# Designing an antibody Fv against a sporulation protein

The target is a sporulation protein from Oscillospiraceae: MKRKKRANKEPFRINVVEMAMQPRLEIFGNRELVIDGCAGVLEYSAEKIRVRYGRMVLQIGGRNLKISNLGAKSLSVTGFFTGFEFLS

The starting Fv, numbered sequentially along each chain: VH: QVQLVQSGAEVKETGESLNISCKVSGNSFTNFYISWVRQMPGNGLEWMGRINLEDSDTNYRPSFQGHVTISADKSTSTAYLQWRSLKASDTAMYYCARPPTGAGFWLGPNGPFGIWGQGTMVTVSS VL: EIVMTQSPLTLPVTPGAPASISCRSSQSLVDSDGSDLLDWYLQKPGQSPQLLIYLASMRYSGVPDRFSGSGSGTDFTLKISRVEAEDVGVYYCMQSLEGPDFGQGTRLEIK

Computed backbone of the complex, before any changes:
Amino acid sequence: MKRKKRANKEPFRINVVEMAMQPRLEIFGNRELVIDGCAGVLEYSAEKIRVRYGRMVLQIGGRNLKISNLGAKSLSVTGFFTGFEFLS
Amino acid sequence: QVQLVQSGAEVKETGESLNISCKVSGNSFTNFYISWVRQMPGNGLEWMGRINLEDSDTNYRPSFQGHVTISADKSTSTAYLQWRSLKASDTAMYYCARPPTGAGFWLGPNGPFGIWGQGTMVTVSS
Amino acid sequence: EIVMTQSPLTLPVTPGAPASISCRSSQSLVDSDGSDLLDWYLQKPGQSPQLLIYLASMRYSGVPDRFSGSGSGTDFTLKISRVEAEDVGVYYCMQSLEGPDFGQGTRLEIK
Repeated sequence: MKRKKRANKEPFRINVVEMAMQPRLEIFGNRELVIDGCAGVLEYSAEKIRVRYGRMVLQIGGRNLKISNLGAKSLSVTGFFTGFEFLS
Repeated sequence: QVQLVQSGAEVKETGESLNISCKVSGNSFTNFYISWVRQMPGNGLEWMGRINLEDSDTNYRPSFQGHVTISADKSTSTAYLQWRSLKASDTAMYYCARPPTGAGFWLGPNGPFGIWGQGTMVTVSS
Repeated sequence: EIVMTQSPLTLPVTPGAPASISCRSSQSLVDSDGSDLLDWYLQKPGQSPQLLIYLASMRYSGVPDRFSGSGSGTDFTLKISRVEAEDVGVYYCMQSLEGPDFGQGTRLEIK
């Protein structure tokens, strides 16, 4: 396995975030959303979903929340959305 | 709502074998890591190892490697912690723990531990 | 293995007063994505541990907002803005960067 410790990068790049891809959030009304480029699910309930969103955590609040599609780097959520918060 | 339900307390003698269990109940999502955590009387918490219930991939703290066996039954969503021959020093409370619901997509299987079993007290006398 | 060192080991607190618990790691807990993989747990008397804070500062759902975590790299702090009787117990930090290691615990007591 060739995982770079602080990357293929020299020590002076320890503070640089890789900007080749940023996560994208698409919201359709208040009933469906799609996230591309997320790094994983942190918490999941019918009232709250937290996902890694770049260097932040995206909190989705609502009712009847369900992950309806889950890919390697993407997910879809359905339900009734009441709020979105970016937490750090 | 996911819960971890552990088997009941055990009173055993040195040299006996033991198998304790941790059953996941509630909605299962994808890959699940179950960790075992030991708490000796009057002491802090010590991670022993973990297993992925989907493929039985296991990982042990080196000091526990060869002393206990962690296994799983995917069909019953149950993890096990087993001893072939108990010692008095195995007297402890044993917890199973796992990440919060849905966090099985987390790349780091080492925590956080959002969900804990109720604990299984194991008492070993000589 | 990463050595996790907590201080103080015993913390007597007057009800309503603030409390602060330190946790230091023998190596950086920063993951490849820049996150600090440090958790805080509370074990109340006779109970299983419960998660309070993850990612060094992210309050777990259901945890009162009087609990906060801060710090980065190797130096982390848990703060309770106003200690209540229900906060009595042993607090543990834990690293989750590799096979987990807990701190030795801090016993919070009402005096």

All structures and binding outcomes here are computed predictions, not measurements.

## The Val41–Glu43 strand and its neighbours

The first mutant has arginine in place of VH Gly102, a CDR-H3 residue that grazes target Val41. Its predicted standing is far below the starting design, which remains our working design. No reliable pose emerges. The loop may need glycine's small size or backbone freedom.

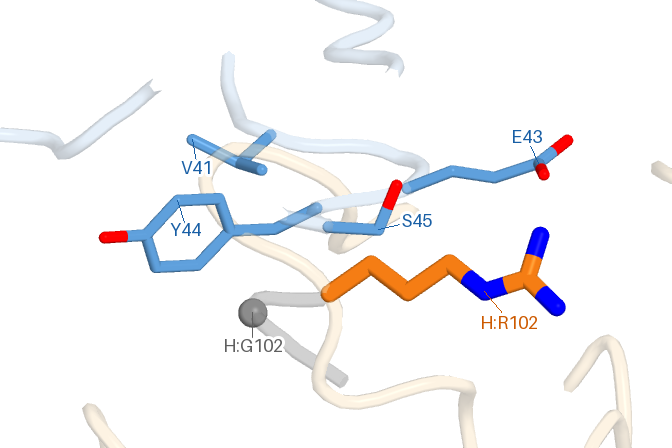
Arginine in place of VH Gly102, overlaid on the earlier pose near target Val41 and Glu43, with old side chains gray, new ones orange and target residues blue. Here and below, any dashes link polar atoms that lie close in one sampled model; some don't hold up in repeat predictions, and the text doesn't count them.

Next come proline in place of VL Tyr54 and methionine in place of VL Leu55. The framework tyrosine packs against target Leu42 and Glu43 and hydrogen-bonds to Glu43 and Arg50; the leucine brushes Leu42, Arg52 and Val57. With these in place, the binder is predicted to do far worse, with no dependable pose. Proline cannot replace tyrosine's ring or hydroxyl, though methionine may share the blame.

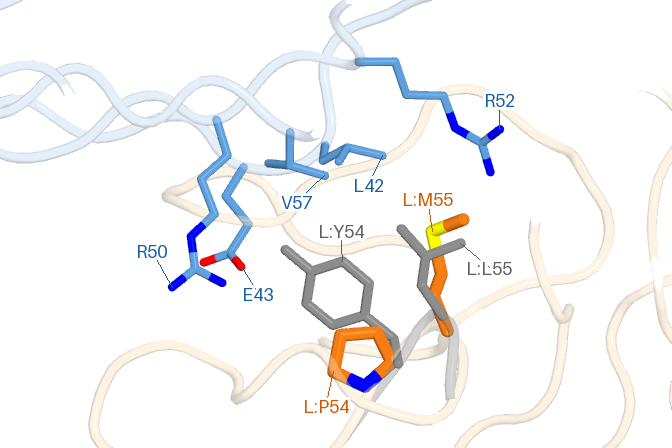
Proline in place of VL Tyr54 and methionine in place of VL Leu55, overlaid near target Leu42, Glu43 and Arg50.

Consider isoleucine in place of VL Met58, which lies against target Arg50, Val57 and Leu87 from CDR-L2. Swapped into the working design, it boosts predicted binding and is kept. Isoleucine retains Val57 and Leu87 and trades Arg50 for Ser88, while VH Trp106 gains packing on target Cys38, Gly40 and Leu75. A stiffer, branched side chain probably fits this hydrophobic patch better.

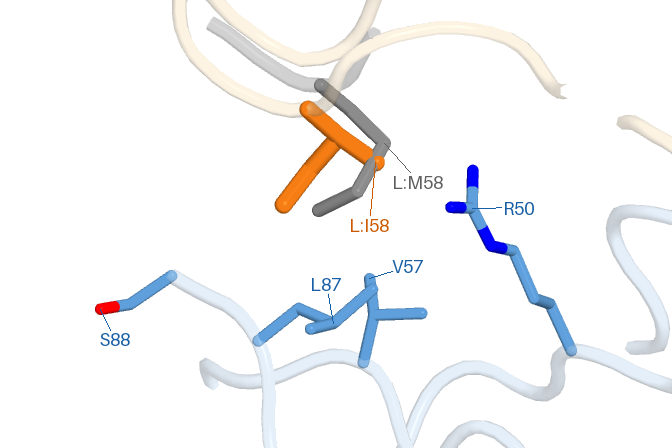
Isoleucine in place of VL Met58, with target Arg50, Val57, Leu87 and Ser88.

Now take tryptophan in place of VL Gly34, a CDR-L1 residue just touching target Arg55. The thing to know is that it leaves the predicted interaction about as it was, so glycine stays. The ring packs on Arg55, but VH Trp106 loses target Leu70 and Leu75. Gain and loss may cancel.

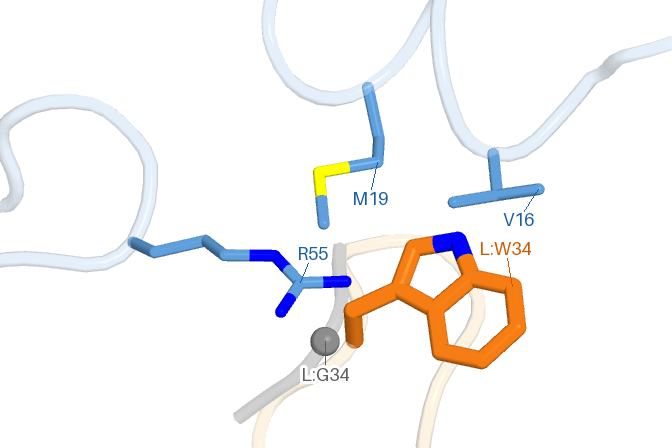
Tryptophan in place of VL Gly34, with target Val16, Met19 and Arg55.

## The Cys38–Leu75 patch and the charges at Glu43, Lys48 and Arg52

One mutant combines phenylalanine in place of VH Trp106, phenylalanine in place of VL Asp31, valine in place of VL Tyr54 and proline in place of VL Ser61. Trp106 covers target Cys38 through Val41, Leu70 and Leu75. Asp31 forms a salt bridge with target Arg52, Tyr54 bonds to Glu43 and Arg50, and Ser61 to Glu43 and Lys48. For this set, the model expects binding to fall steeply, and no pose is trustworthy. Several polar bonds become impossible together, so no single cause stands out.

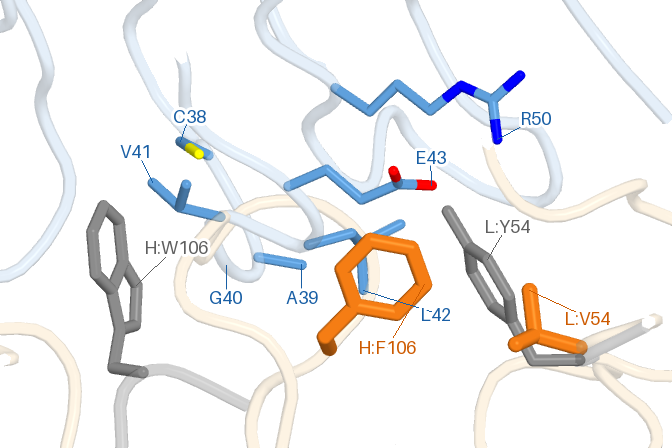
Phenylalanine in place of VH Trp106 and valine in place of VL Tyr54, overlaid near target Cys38 through Glu43.

The next change is asparagine in place of VL Ser61, which hydrogen-bonds to target Glu43 and Lys48 and rests against the latter. It ranks below the working design in predicted binding. Asparagine keeps its hold on Lys48 but bonds to Glu43 through backbone. Serine's small hydroxyl seems better placed between these charges.

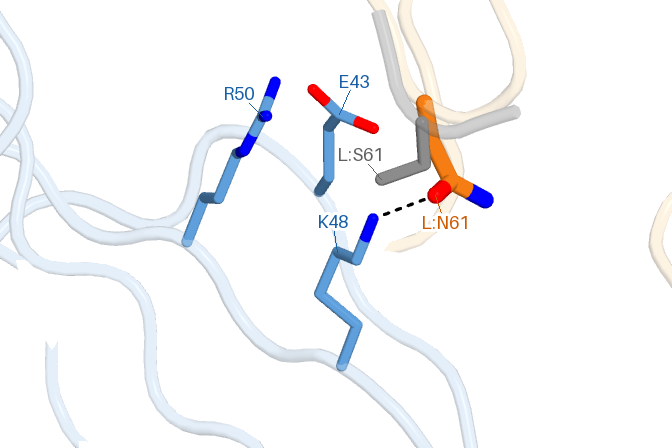
Asparagine in place of VL Ser61, with target Glu43, Lys48 and Arg50.

Another mutant pairs methionine in place of VH Trp106, the ring over the target's Cys38–Leu75 patch, with glutamine in place of VL Asp31, the partner of target Arg52. So changed, the binder is predicted to underperform the working design badly, and its pose is uncertain. Losing the broad ring, the negative charge or both could explain this.

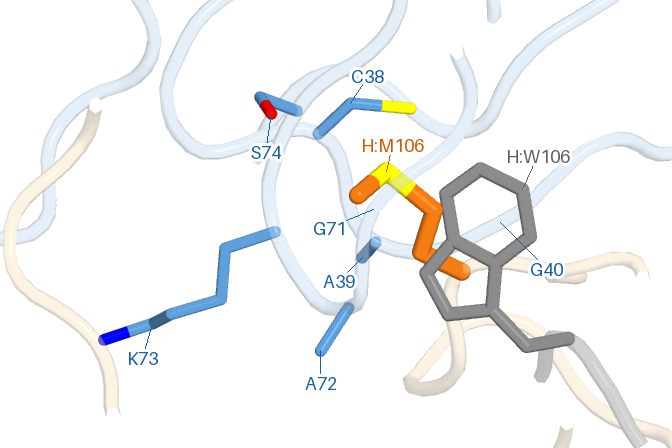
Methionine in place of VH Trp106, with target Cys38 through Gly40 and Gly71 through Ser74.

## CDR-L2 and the framework beside it

Take aspartate in place of VL Tyr60, which packs against target Glu43. In the working design, this change severely impairs predicted binding. No convincing pose remains, plausibly because aspartate removes the ring and brings a negative charge near a glutamate.

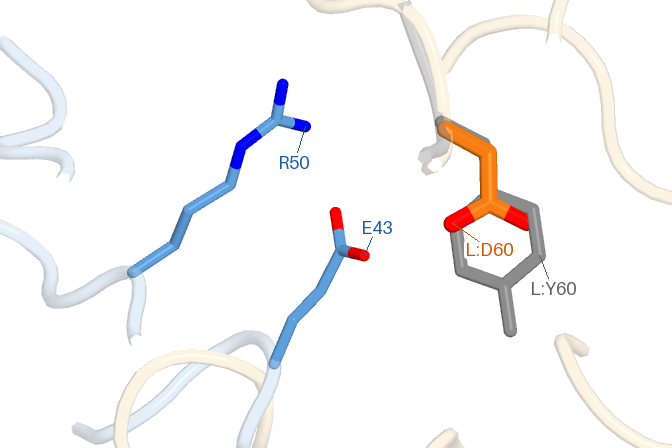
Aspartate in place of VL Tyr60, overlaid near target Glu43 and Arg50.

Phenylalanine in place of VL Tyr54 removes only the hydroxyl from a residue that packs on target Leu42 and Glu43 and bonds to Glu43 and Arg50. What matters is that this greatly weakens the predicted interaction. The pose becomes unreliable although the ring survives, which points to the hydroxyl's hydrogen bonds as central to this interface.

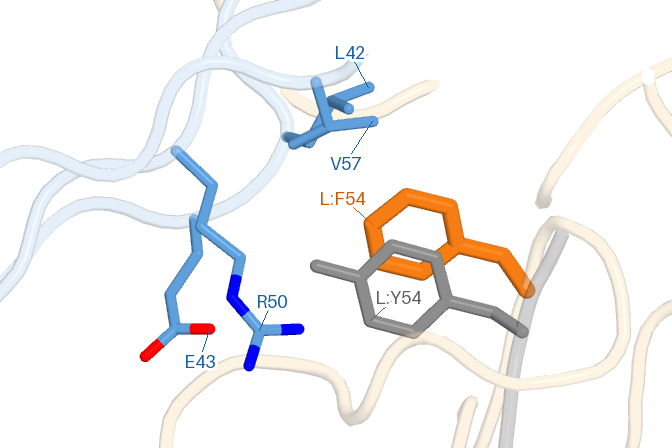
Phenylalanine in place of VL Tyr54, with target Leu42, Glu43, Arg50 and Val57.

## CDR-H3 and CDR-L1

The following mutant has isoleucine in place of VH Pro100, tryptophan in place of VH Thr101, arginine in place of VL Tyr54 and histidine in place of VL Ile58. Pro100 grazes target Leu42, Thr101 packs on Tyr44, Tyr54 bonds to Glu43 and Arg50, and Ile58 sits on Val57, Leu87 and Ser88. Here the model expects binding to drop sharply and finds no secure pose. Losing Tyr54 could suffice, so we learn little about the others.

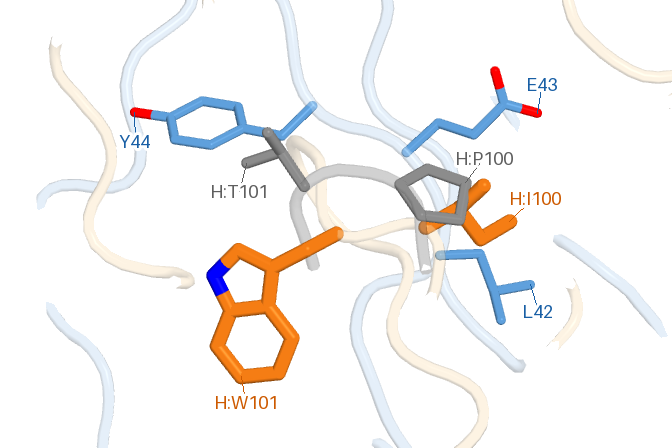
Isoleucine in place of VH Pro100 and tryptophan in place of VH Thr101, overlaid near target Leu42, Glu43 and Tyr44.

Now consider lysine in place of VH Gly108 and alanine in place of VL Ser32, two residues without steady target contact. The pair's predicted standing is above the working design, and both carry forward. Neither new residue holds the target either, though VH Trp106 picks up target Ser74. The contacts leave the gain largely unexplained.

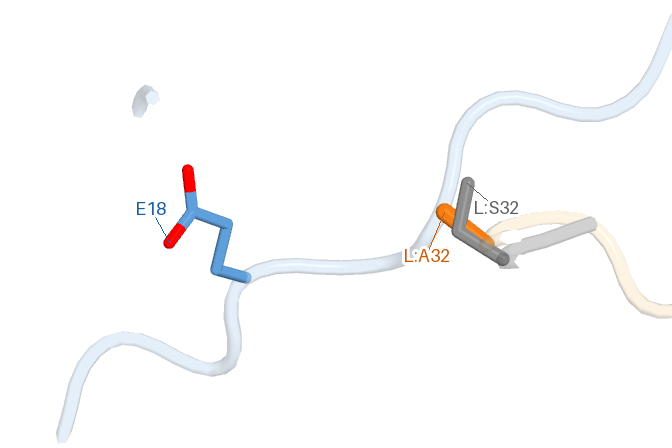
Alanine in place of VL Ser32, with target Glu18.

Next are tryptophan in place of VL Asp33, which forms a salt bridge with target Arg52, and serine in place of VL Ile58, which covers Val57, Leu87 and Ser88. With both, the binder is predicted to fall far short of the working design and lacks a credible pose. Bulk in CDR-L1, the lost charge or lost hydrophobic packing could each contribute.

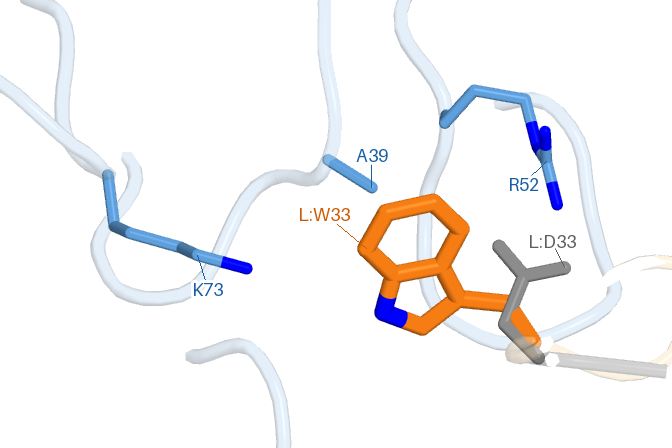
Tryptophan in place of VL Asp33, overlaid near target Ala39, Arg52 and Lys73.

Glycine in place of VL Ser35 removes a side chain from a residue hydrogen-bonded to target Arg52. Introduced into the working design, it improves predicted binding and is kept. Glycine only brushes Arg52. VL Asp33 exchanges its salt bridge for packing on target Ala39, VH Trp106 gains Val41, and VH Leu107 loses Leu42. A more flexible CDR-L1 may settle better, even at the cost of polar bonds.

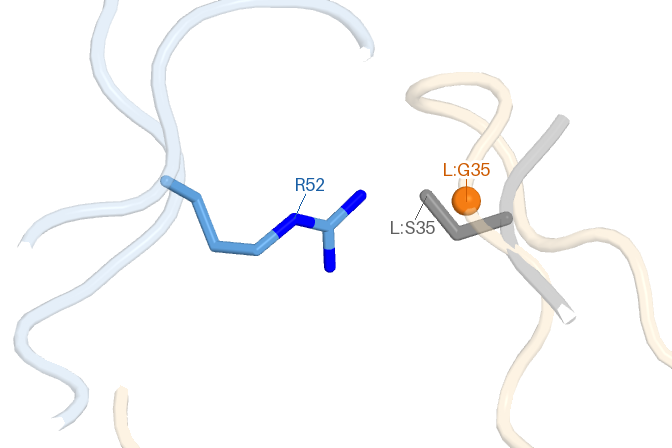
Glycine in place of VL Ser35, with target Arg52.

Another pairing is proline in place of VH Trp106 and arginine in place of VL Glu98. The tryptophan now packs on target Cys38, Gly40, Val41, Leu70 and Leu75 and bonds to the Gly71 backbone; Glu98, in CDR-L3, has no steady contact. The point here is that the predicted interaction weakens greatly, leaving no reliable pose. Loss of the large ring is the likelier cause, although it is not isolated.

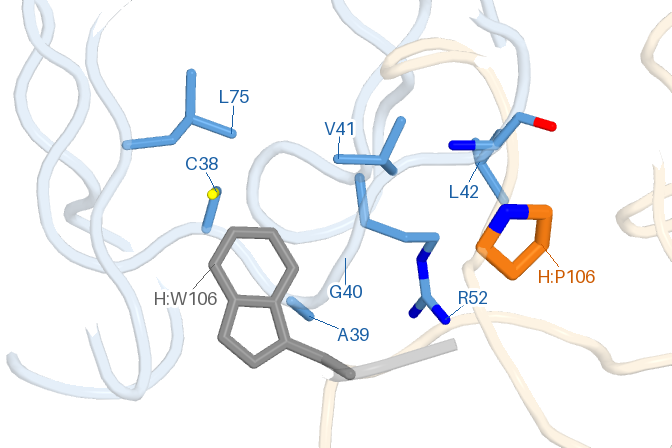
Proline in place of VH Trp106, overlaid near target Cys38 through Leu42 and Leu75.

One mutant changes only VH, with tryptophan in place of Tyr33, glutamate in place of Gly104, glycine in place of Leu107 and isoleucine in place of Pro112. Only Leu107 has a steady contact, on target Val41. For this set, the model expects binding to rise, and all four changes join the working design.

Glu104 makes a backbone-to-backbone hydrogen bond with target Val41 and packs on Val41 and Leu70. Ile112 grazes Leu42, while Trp33 and Gly107 make no steady contact. VH Trp106 loses Val41, but VH Phe29 gains target Ile67 and VL Asp33 pairs backbones with Arg55. CDR-H3 may now lie better along the target strand, though no one change can take the credit.

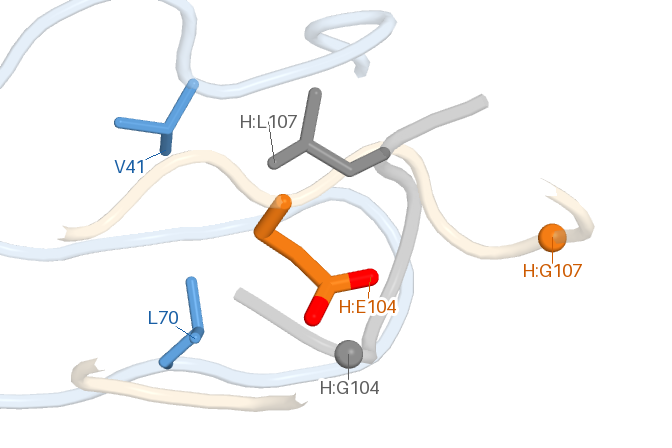
Glutamate in place of VH Gly104 and glycine in place of VH Leu107, with the old binder overlaid on the new pose near target Val41 and Leu70.

## Across the strands, from Val41 to Ser88

Consider aspartate in place of VH Ala103, aspartate in place of VL Gly35, glutamine in place of VL Tyr54 and lysine in place of VL Ser57. Ala103 skims target Val41 and Leu42, Gly35 skims Arg52 and Arg55, Tyr54 bonds to Glu43 and Arg50, and Ser57 bonds to the Ser88 backbone. The mutant's predicted standing is far below the working design.

The pose shifts. Asp35 forms a salt bridge with target Arg52, but Gln54 only brushes Leu42 and Arg50, and Asp103 and Lys57 have no steady contact. VH Glu104 loses Val41, and VH Lys108 approaches the like-charged Arg52. The new salt bridge apparently cannot offset these losses.

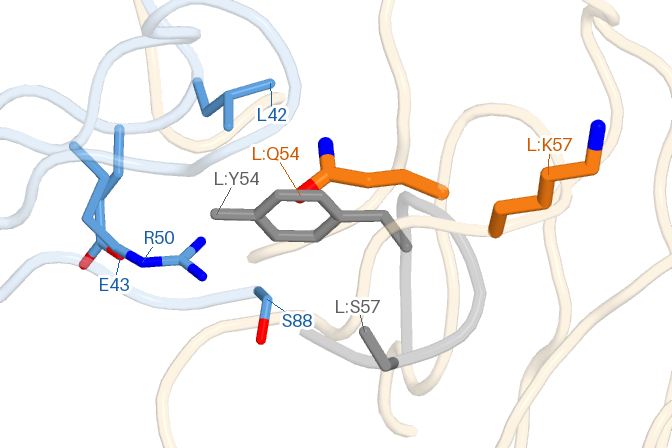
Glutamine in place of VL Tyr54 and lysine in place of VL Ser57, with target Leu42, Glu43, Arg50 and Ser88.

Next come alanine in place of VH Thr30, aspartate in place of VH Glu104, glutamate in place of VL Leu55 and arginine in place of VL Ile58. Thr30 packs on target Leu70, Glu104 on Val41 and Leu70, Leu55 on Leu42 and Arg52, and Ile58 on Val57, Leu87 and Ser88. Carrying these, the binder is predicted to underperform heavily, with no settled pose. Putting charges against hydrophobic target residues is one plausible cause.

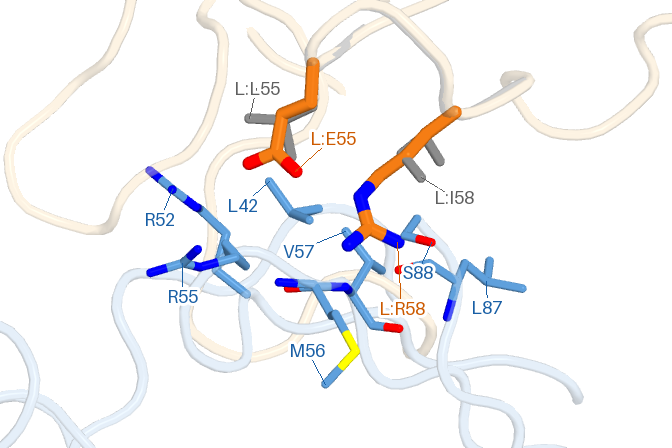
Glutamate in place of VL Leu55 and arginine in place of VL Ile58, overlaid near target Leu42, Arg52, Val57 and Leu87.

Take serine in place of VL Gly34, which grazes target Arg55, with threonine in place of VL Ser61, which bonds to Glu43 and Lys48. Swapped into the working design, they impair predicted binding. Thr61 keeps both bonds and Ser34 brushes Arg52, but VL Asp31 loses its Arg52 salt bridge and VL Asp33 its backbone bond to Arg55. This suggests a disturbed CDR-L1, though threonine may contribute.

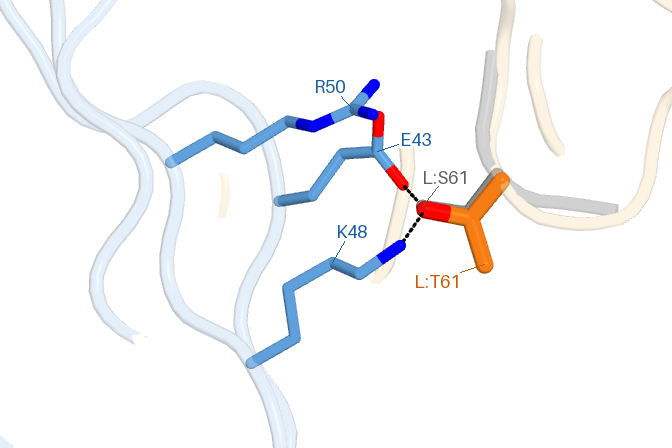
Threonine in place of VL Ser61, with target Glu43, Lys48 and Arg50.

## The whole interface

The best design carries VH Trp33, Glu104, Gly107, Lys108 and Ile112 with VL Ala32, Gly35 and Ile58. It is predicted to bind far better than the start, with a confidently modelled interface.

Its sequence is: VH: QVQLVQSGAEVKETGESLNISCKVSGNSFTNFWISWVRQMPGNGLEWMGRINLEDSDTNYRPSFQGHVTISADKSTSTAYLQWRSLKASDTAMYYCARPPTGAEFWGKPNGIFGIWGQGTMVTVSS VL: EIVMTQSPLTLPVTPGAPASISCRSSQSLVDADGGDLLDWYLQKPGQSPQLLIYLASIRYSGVPDRFSGSGSGTDFTLKISRVEAEDVGVYYCMQSLEGPDFGQGTRLEIK

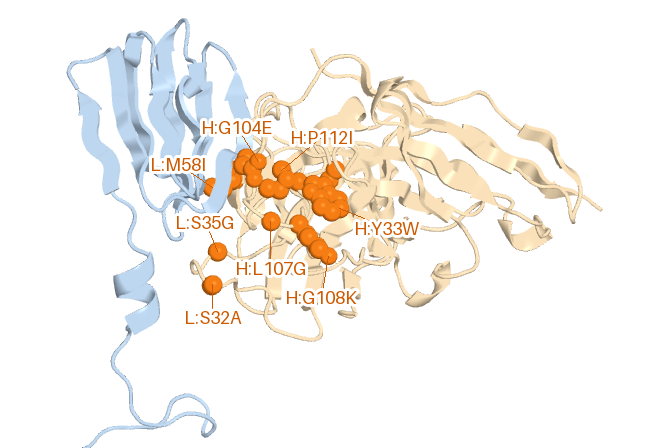
The final complex, target pale blue and binder pale orange, with side chains that differ from the start as orange spheres.

The predictions favor tyrosine at VL 54, with its hydroxyl bonded to target Glu43 and Arg50. Nearby, they favor the ring of VL Tyr60 on Glu43, a small serine at VL 61 between Glu43 and Lys48, and branched, hydrophobic VL Ile58 on Val57 and Leu87. Glycine is preferred to serine at VL 35 and to arginine at VH 102.

Other preferences rest on combined changes and are less certain: VH Trp106 across the surface around target Cys38 and Leu70, VH Glu104 pairing backbones with Val41, VL Leu55 on Leu42, and acidic VL Asp31 facing Arg52. VH Phe29, never varied, packs on target Tyr44 and Ile67.

The predictions argue against removing the VL Tyr54 hydroxyl, placing an acid at VL 60 beside target Glu43 and, more tentatively, shrinking VH Trp106 or putting polar side chains on the Val57–Leu87 patch.